The target is the RCK C-terminal domain of the uncharacterized protein MG323 from Mycoplasma genitalium.

Target sequence: HGLENEIINLGNEIIFIRSAVNNKAFFNKRLEEINFRQNTDANIISIMRSNKTVVFPLGPNTEIQPGDIITAVCQQKSLNKYLNYINP

Starting antibody Fv, with VH and VL each numbered sequentially: VH: EVQLVESGGGVVQPGGSLRLSCAASGFTFILLLSSWIRQAPGKGLEWVSGIIVVLGETYYRDSVKGRFTISRDNSRKTLYLQMNSLRAEDTAVYYCARADLDPGGSLAMSYWGQGTTVTVSS VL: DIVMTQTPLSLPVTPGEPASISCRSNQDLLFLKDNNDLEWYLQKPGQSPRLLIYKASNRASGVPDRFSGSGAGTDFTLRISRVEAEDVGVYYCMQNLQFPYTFGQGTKVDIK

Predicted structure:
Amino acid sequence: HGLENEIINLGNEIIFIRSAVNNKAFFNKRLEEINFRQNTDANIISIMRSNKTVVFPLGPNTEIQPGDIITAVCQQKSLNKYLNYINP
Amino acid sequence: EVQLVESGGGVVQPGGSLRLSCAASGFTFILLLSSWIRQAPGKGLEWVSGIIVVLGETYYRDSVKGRFTISRDNSRKTLYLQMNSLRAEDTAVYYCARADLDPGGSLAMSYWGQGTTVTVSS
Amino acid sequence: DIVMTQTPLSLPVTPGEPASISCRSNQDLLFLKDNNDLEWYLQKPGQSPRLLIYKASNRASGVPDRFSGSGAGTDFTLRISRVEAEDVGVYYCMQNLQFPYTFGQGTKVDIK
Repeated sequence: HGLENEIINLGNEIIFIRSAVNNKAFFNKRLEEINFRQNTDANIISIMRSNKTVVFPLGPNTEIQPGDIITAVCQQKSLNKYLNYINP
Repeated sequence: EVQLVESGGGVVQPGGSLRLSCAASGFTFILLLSSWIRQAPGKGLEWVSGIIVVLGETYYRDSVKGRFTISRDNSRKTLYLQMNSLRAEDTAVYYCARADLDPGGSLAMSYWGQGTTVTVSS
Repeated sequence: DIVMTQTPLSLPVTPGEPASISCRSNQDLLFLKDNNDLEWYLQKPGQSPRLLIYKASNRASGVPDRFSGSGAGTDFTLRISRVEAEDVGVYYCMQNLQFPYTFGQGTKVDIK
């Protein structure tokens, strides 16, 4: 399916991004360990597992797994920083 | 089985106040963007106010700015529209609509309530 | 505010035939590369609006494939390839490029 990155404009340069996670360095790491917000300037909102289960709310101990699709919110200016981090 | 139900409409005099509610049920997902849209009798749709729920940021059309306040009660999963200093031109059916974050769902306003009627008359 | 203008405002149709509705904005609705922030809604008589099309050309879940959206920038079209009786109602375009979101005036589609 073509949902590699789905980007929704929310107005005022705020965007929602739904992305497949392909960075193998994240697999089986806790969100606390990867410093997602610090490295992307994005707020991760939820994770959908490969079996379609949605993880919400998220905590620092939540792990990223192979096949995850994440949903995040960021400023438009941070889009490339986010994309480069999630899928280098 | 996702439902949005508006309530709180009624008849008020100019200058009066009403609080509309939009109660959500059947959701296990994050509220993303919620909007109030109104429709005056015999007229088209008009976006009134919205909230980006995860950020707490609120937006208003100019004609209601300063008079209307959109807010949320997280414990009840309820969206509110506090309407003060009501004018005759605010008479309309008010809908709440949501763009929810869900697996495989649409990110546009896919969920709409049935509307609640506000009548401002002397 | 972005102004959305629909034509025609009234569209009598014959079942089985195609129909087209035009929507024009006074500003370019392109967001980033290929995303045009234009949506189409249908409000059937006595009902709440229903999303048909998002990002100018993507059908919402459950919307029949006889509905299609096209266009870019400032000019957009909703097409119904073969109108059915259940398609009567008022069609609205809406921009969601920036707040406040704004709708066109609506196009009333009705059976002759």

Every structure and binding outcome here is computed rather than measured.

What happens to binding in the VH I30Y, VL F31R mutant?

Result: It is predicted to go down. In the parent sequence, VH Ile30 rests against target Ser46 and Phe56, and VL Phe31 against target Asn9, Ile15 and Gln76. The mutant cannot be placed reliably on the target. Added bulk or charge could disrupt these contacts, but neither swap is tested alone.

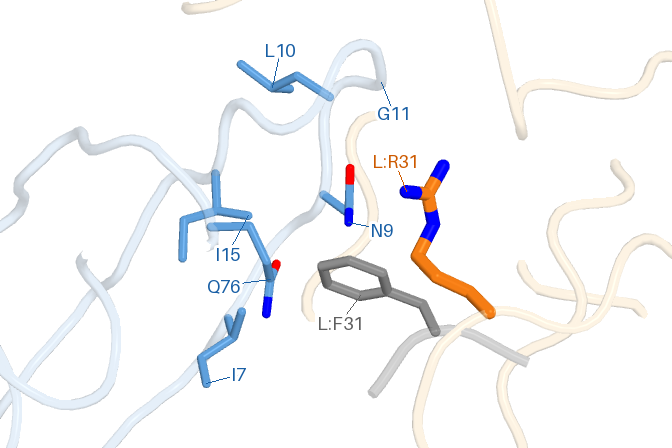
VL F31R near target Asn9, Ile15 and Gln76, with the old side chain gray, the new one orange and target residues blue. Throughout, dashed lines are the polar contacts of just the one model drawn; the discussion ignores those that don't recur across predictions.

How would you describe the impact of VH Y59I and VL Y101F on binding?

Result: Negative, most likely. VH Tyr59 only grazes target Asn12 and Ile14, and VL Tyr101 grazes target Leu10. Both swaps remove a hydroxyl, and the modelled arrangement becomes uncertain. Such light contacts hardly explain the loss.

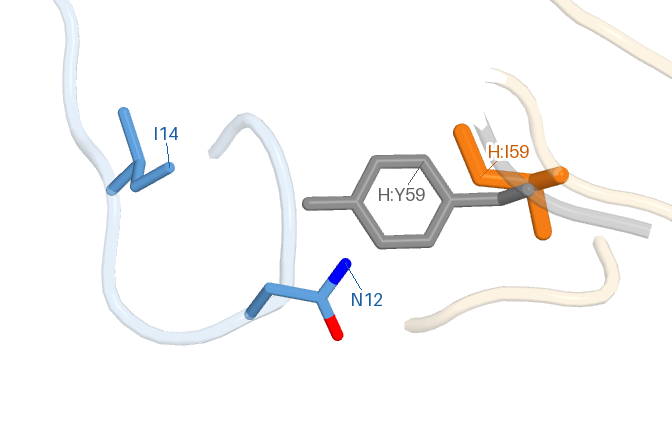
VH Y59I with target Asn12 and Ile14.

Is the VH F29Y, VL N96F mutant going to bind the target worse?

Result: Yes, worse, by prediction. VH Phe29 has no consistent target contact, and VL Asn96 just brushes target Asn9. No dependable complex emerges, perhaps because the larger side chains disturb the binder's own loops.

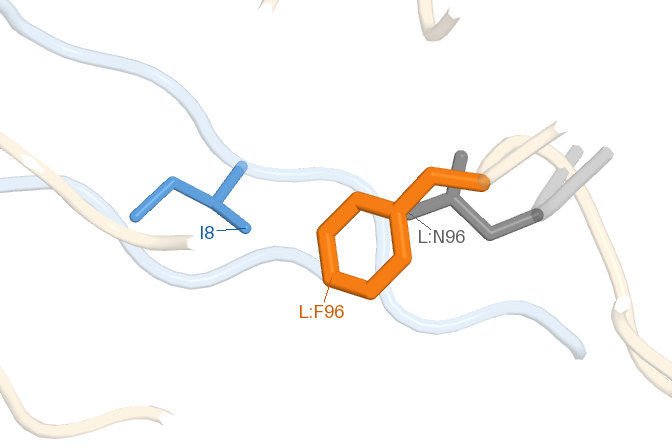
VL N96F with target Ile8.

Would you expect VH E57S, VH G105L and VL K55G to loosen the binder's hold?

Result: No, the predicted hold is about unchanged, and the parent sequence stays. VH Ser57 skims target Ile14 as glutamate did, VH Leu105 adds a faint touch on target Glu6, and VL Gly55 gives up one on target Ile7. Although neighboring contacts shift, these positions appear peripheral.

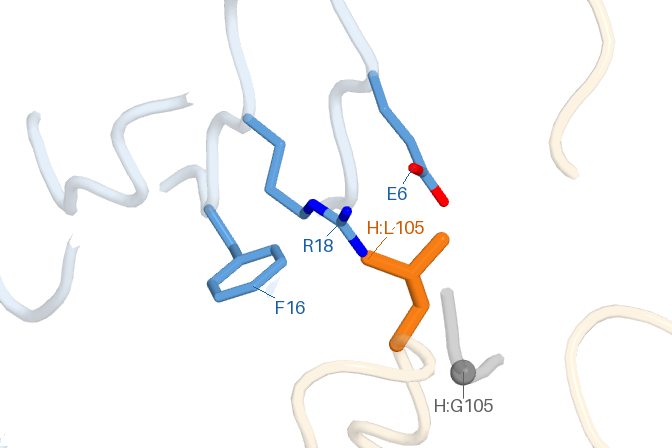
VH G105L with target Glu6, Phe16 and Arg18.

What happens to binding in the VH D102N, P103E mutant?

Result: It likely stays put, so neither swap is kept. VH Asp102's backbone hydrogen bond to target Arg18 disappears, as does VH Pro103's contact with target Met48. Nothing replaces them, suggesting that this stretch of CDR-H3 contributes little.

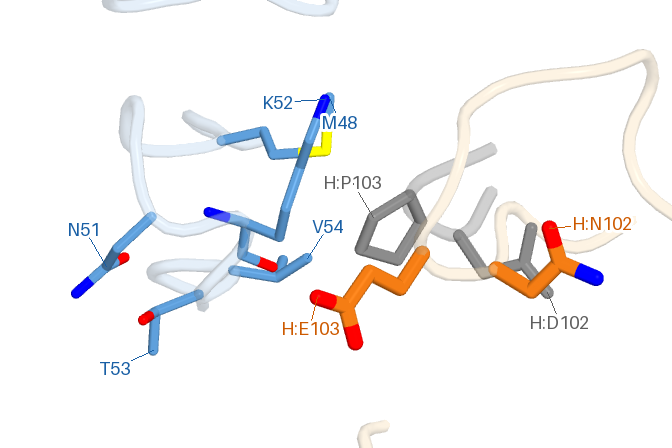
VH D102N and P103E with target Met48 and Val54.

How would you describe the impact of VH L101N, VH L107H and VL Y101M?

Result: Negative for binding, most likely. VH Leu101 lies against target Arg18 and Thr71, VH Leu107 against target Glu6 and Ile8, and VL Tyr101 near target Leu10. The mutant has no trustworthy placement. Polar replacements may cover this surface less well than the leucines, though the VL swap could also matter.

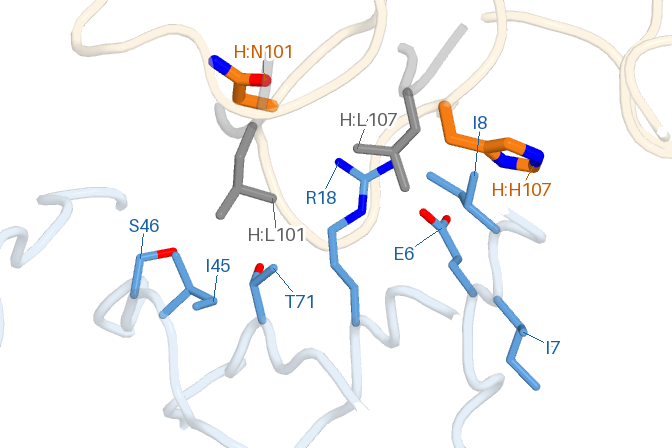
VH L101N and L107H with target Glu6, Ile8, Arg18 and Thr71.

Is the VL D37S, L97Y mutant going to bind worse?

Result: No, it is predicted to bind better, and it becomes the parent sequence. Both positions keep their hydrogen bonds to target Asn9, and VL Tyr97 adds a backbone-to-backbone bond with target Asn12. VL Asn96 now bonds to the Asn9 backbone, while VH Leu101 reaches target Phe16. The richer network plausibly explains the pair's gain.

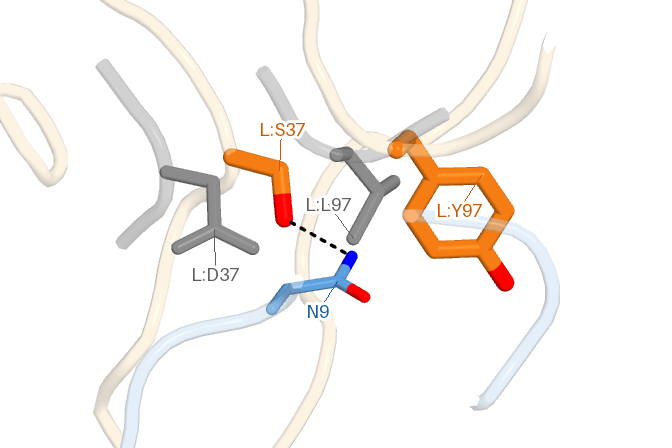
VL D37S and L97Y with target Asn9.

Would you expect VH L55Y and VL F99Y to loosen the hold?

Result: Yes, it is expected to loosen. VH Leu55 nestles against target Ile14 and Val73. VL Phe99 covers target Leu10, Gly11 and Asn12, bonding to the last through its backbone. With two tyrosines, the binding mode is unresolved; either might fit these largely nonpolar spots poorly.

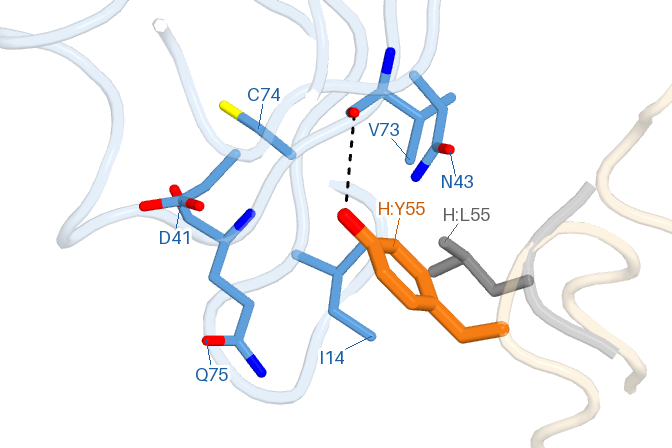
VH L55Y with target Ile14, Asn43 and Val73.

What happens to binding in the VL S37N, Q98A, F99V mutant?

Result: It likely goes down. The swaps alter VL Ser37's bond to target Asn9, trim VL Gln98 beside target Gly11 and Asn12, and shrink VL Phe99. No convincing complex forms in the model. Reduced coverage of the target's Leu10 to Asn12 stretch is one possible cause.

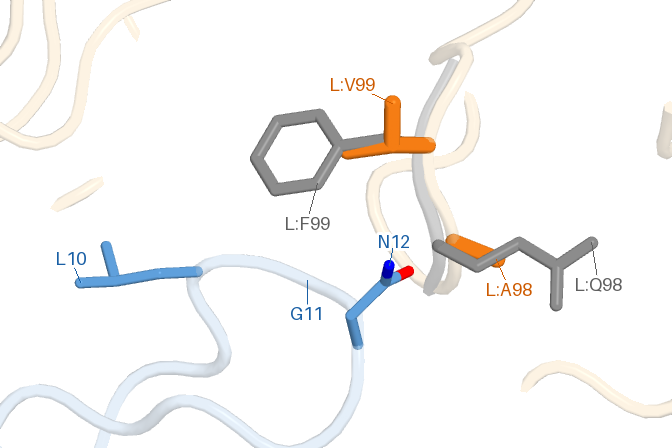
VL Q98A and F99V, overlaid on the parent's pose, with target Leu10, Gly11 and Asn12.

How would you describe the impact of VL L32M and F99R?

Result: Negligible for binding, most likely, and the parent sequence stands. VL Met32 keeps target Ile7 and trades Gln76 for Leu79. VL Arg99 loses the ring's packing but retains the backbone bond to target Asn12 and adds a bond to the backbone of target Leu10. VH Leu33 gains contact with Leu10, while VL Asn96 and Tyr97 each lose a bond. Gains and losses seem to cancel.

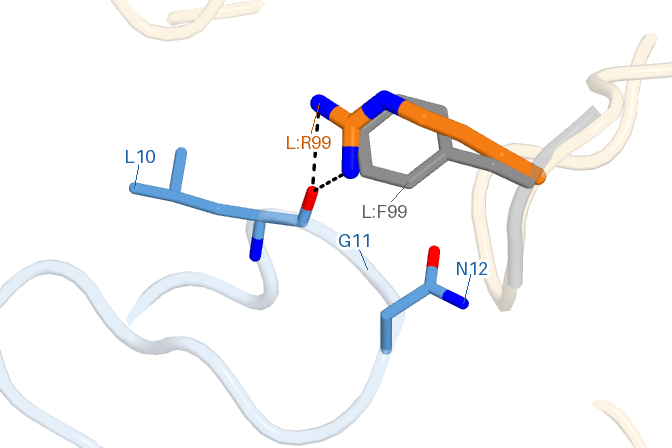
VL F99R with target Leu10, Gly11 and Asn12.

Is the VH L32I, VH Y59W, VL Y97T mutant going to bind worse?

Result: No, better, according to the prediction, and all three swaps carry forward. VH Ile32 keeps target Phe16 and exchanges Leu10 for Ile45. VH Trp59 settles onto target Asn12, which tyrosine only grazed. VL Thr97 loses the bond to target Asn9 but keeps the one to Asn12. Improved VH packing may outweigh that loss.

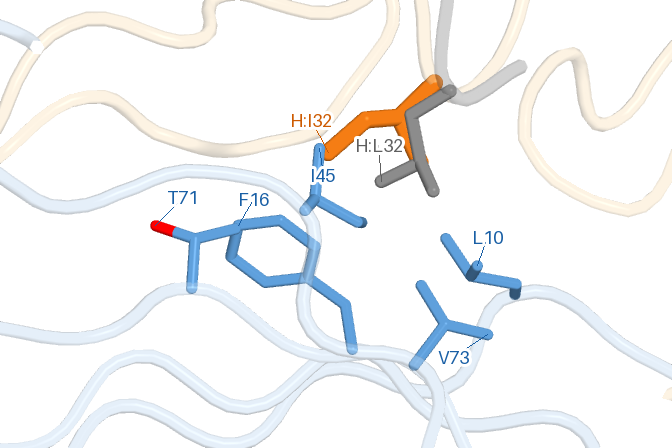
VH L32I with target Leu10, Phe16 and Ile45.

Would you expect VH V54W and VL Q98Y to loosen the hold?

Result: Yes, the predicted hold loosens greatly. VH Val54 fits against target Ile45 and Val73, whereas VL Gln98 barely meets target Gly11 and Asn12. The mutant finds no reliable position. Tryptophan may be too large for valine's site, although the tyrosine could share the blame.

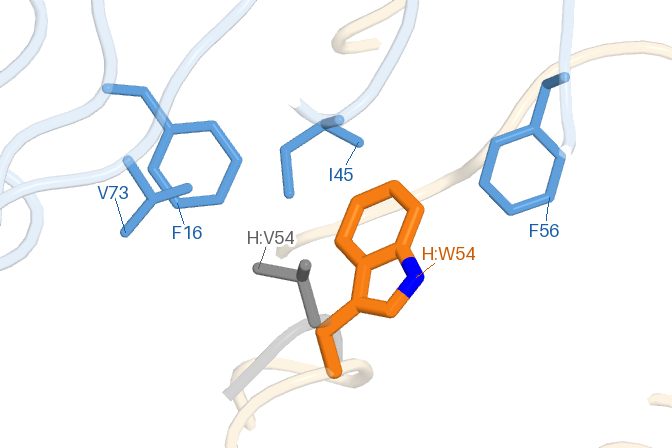
VH V54W with target Ile45 and Val73.

What happens to binding in the VH I32K, VL F31Y mutant?

Result: It likely goes down sharply. VH Ile32 sits on target Phe16 and Ile45, and VL Phe31 spans target Ile7, Ile8, Asn9, Ile15 and Gln76. The modelled complex becomes uncertain. Burying a charge or a hydroxyl among these mostly hydrophobic neighbors would probably be costly.

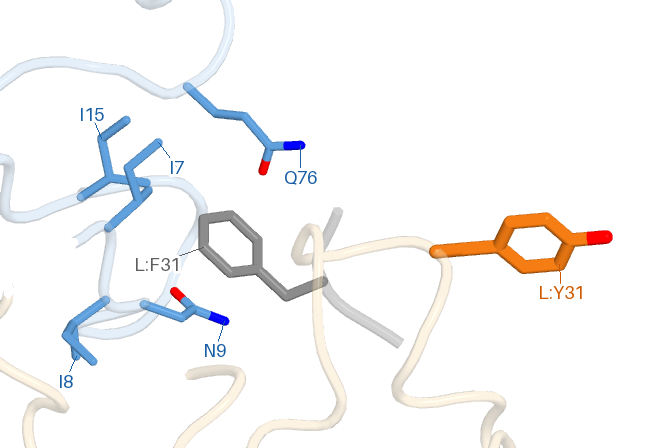
VL F31Y, overlaid on the parent's pose, with target Ile7, Asn9, Ile15 and Gln76.

How would you describe the impact of VH S106I and L107I?

Result: Strongly positive for binding, most likely, making this the new parent sequence. VH Ile106 loses serine's faint touch on target Ile8. VH Ile107 keeps target Ile8 and Phe16 but leaves Glu6, and VH Ile32 gains target Leu10. These small changes do not explain so large a gain; the two β-branched residues might steady CDR-H3.

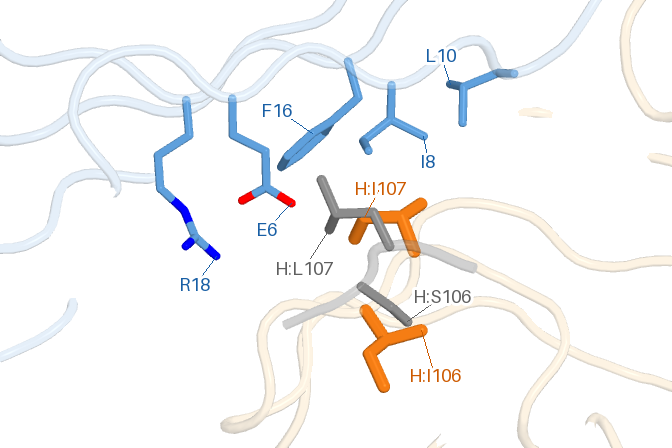
VH S106I and L107I with target Glu6, Ile8 and Phe16.

Is the VH L33Y, VL T97Y, VL Q98H mutant going to bind worse?

Result: Yes, much worse, by prediction. VL Tyr97 restores the backbone bond to target Asn9, and VL His98 presses on target Asn12. However, VH Tyr33 loses leucine's slight contact with target Leu10, and VH Val54, VH Leu55 and VL Phe31 let go of target Asn43, Ile14 and Ile7, respectively. The larger side chains may shift the whole fit.

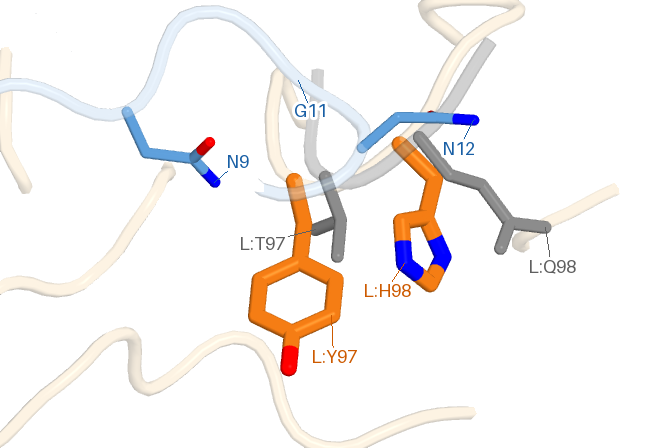
VL T97Y and Q98H with target Asn9, Gly11 and Asn12.

Would you expect VH L31V and VL T97Y to loosen the hold?

Result: No, the predicted hold is much the same, and the parent sequence remains. VH position 31 makes no lasting target contact either way. VL Tyr97 again adds the bond to target Asn9, while VL Phe31 loses target Ile7. This points to VH L33Y or VL Q98H as the likelier trouble in the previous mutant.

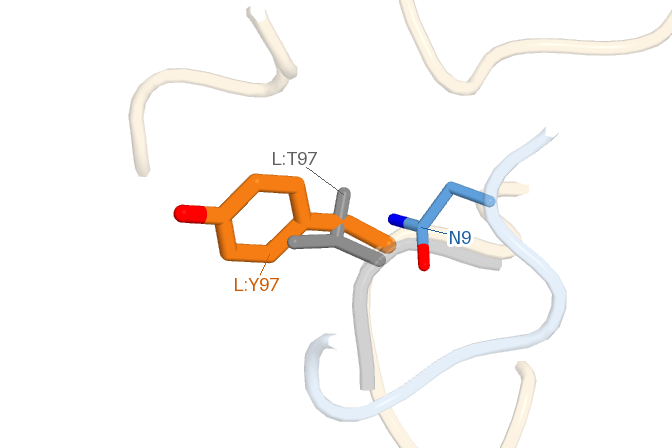
VL T97Y with target Asn9.

What happens to binding in the VH L55E, VL T97V mutant?

Result: It likely falls steeply. VH Glu55 hydrogen-bonds to target Asn43 but abandons Ile14 and Val73. VH Val54 also loses Val73, and VL Phe31 loses target Ile7, despite new contacts elsewhere. Since VL Val97 bonds to both target Asn9 and Asn12, the charge beside a hydrophobic patch is the more probable cause.

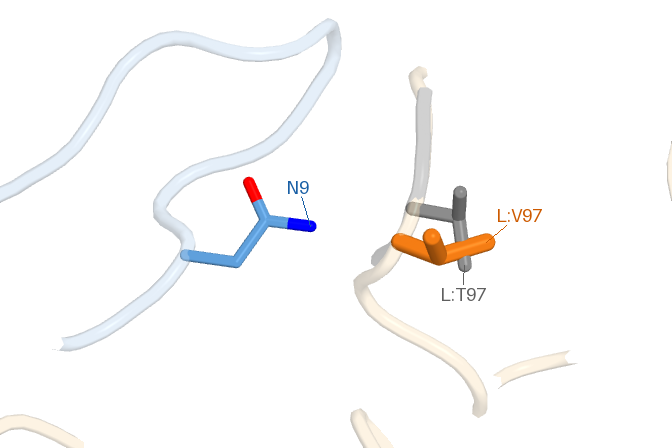
VL T97V with target Asn9.

The best design overall carries VH L32I, Y59W, S106I and L107I with VL D37S and L97T, and is predicted to bind far better than the start.

Final sequence: VH: EVQLVESGGGVVQPGGSLRLSCAASGFTFILILSSWIRQAPGKGLEWVSGIIVVLGETWYRDSVKGRFTISRDNSRKTLYLQMNSLRAEDTAVYYCARADLDPGGIIAMSYWGQGTTVTVSS VL: DIVMTQTPLSLPVTPGEPASISCRSNQDLLFLKDNNSLEWYLQKPGQSPRLLIYKASNRASGVPDRFSGSGAGTDFTLRISRVEAEDVGVYYCMQNTQFPYTFGQGTKVDIK

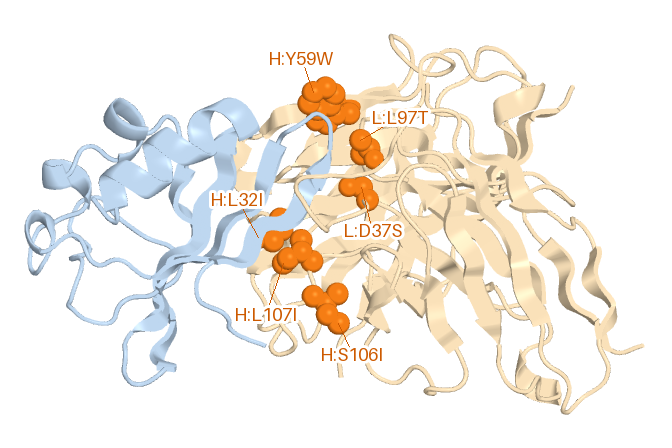
The final complex, with the target pale blue, the binder pale orange and side chains changed from the start as orange spheres.

The predictions favor aliphatic side chains over the target's hydrophobic strands. VH Ile32, Ile52, Val54, Leu55, Leu101 and Ile107 together cover target Ile8, Leu10, Ile14, Phe16, Ile45 and Val73, while VH Ile30 meets target Phe56. Aromatic rings suit the neighboring sites, with VL Phe31 on target Ile7 and Ile15, and VH Trp59 on target Asn12 and Ile14.

They also favor hydrogen bonds along target Ile7 to Asn12, supplied by the polar VL Asn35, Ser37 and Tyr101 and by the backbones of VL Thr97 and Phe99. Those backbone bonds allow some freedom: position 97 accepts threonine or tyrosine, and position 99 can accommodate arginine. Although the swaps come in groups, the pattern argues against charge at VH 32 or 55, large rings at VH 54 or 55, polar residues at VH 101 or 107, and replacing VL Phe31.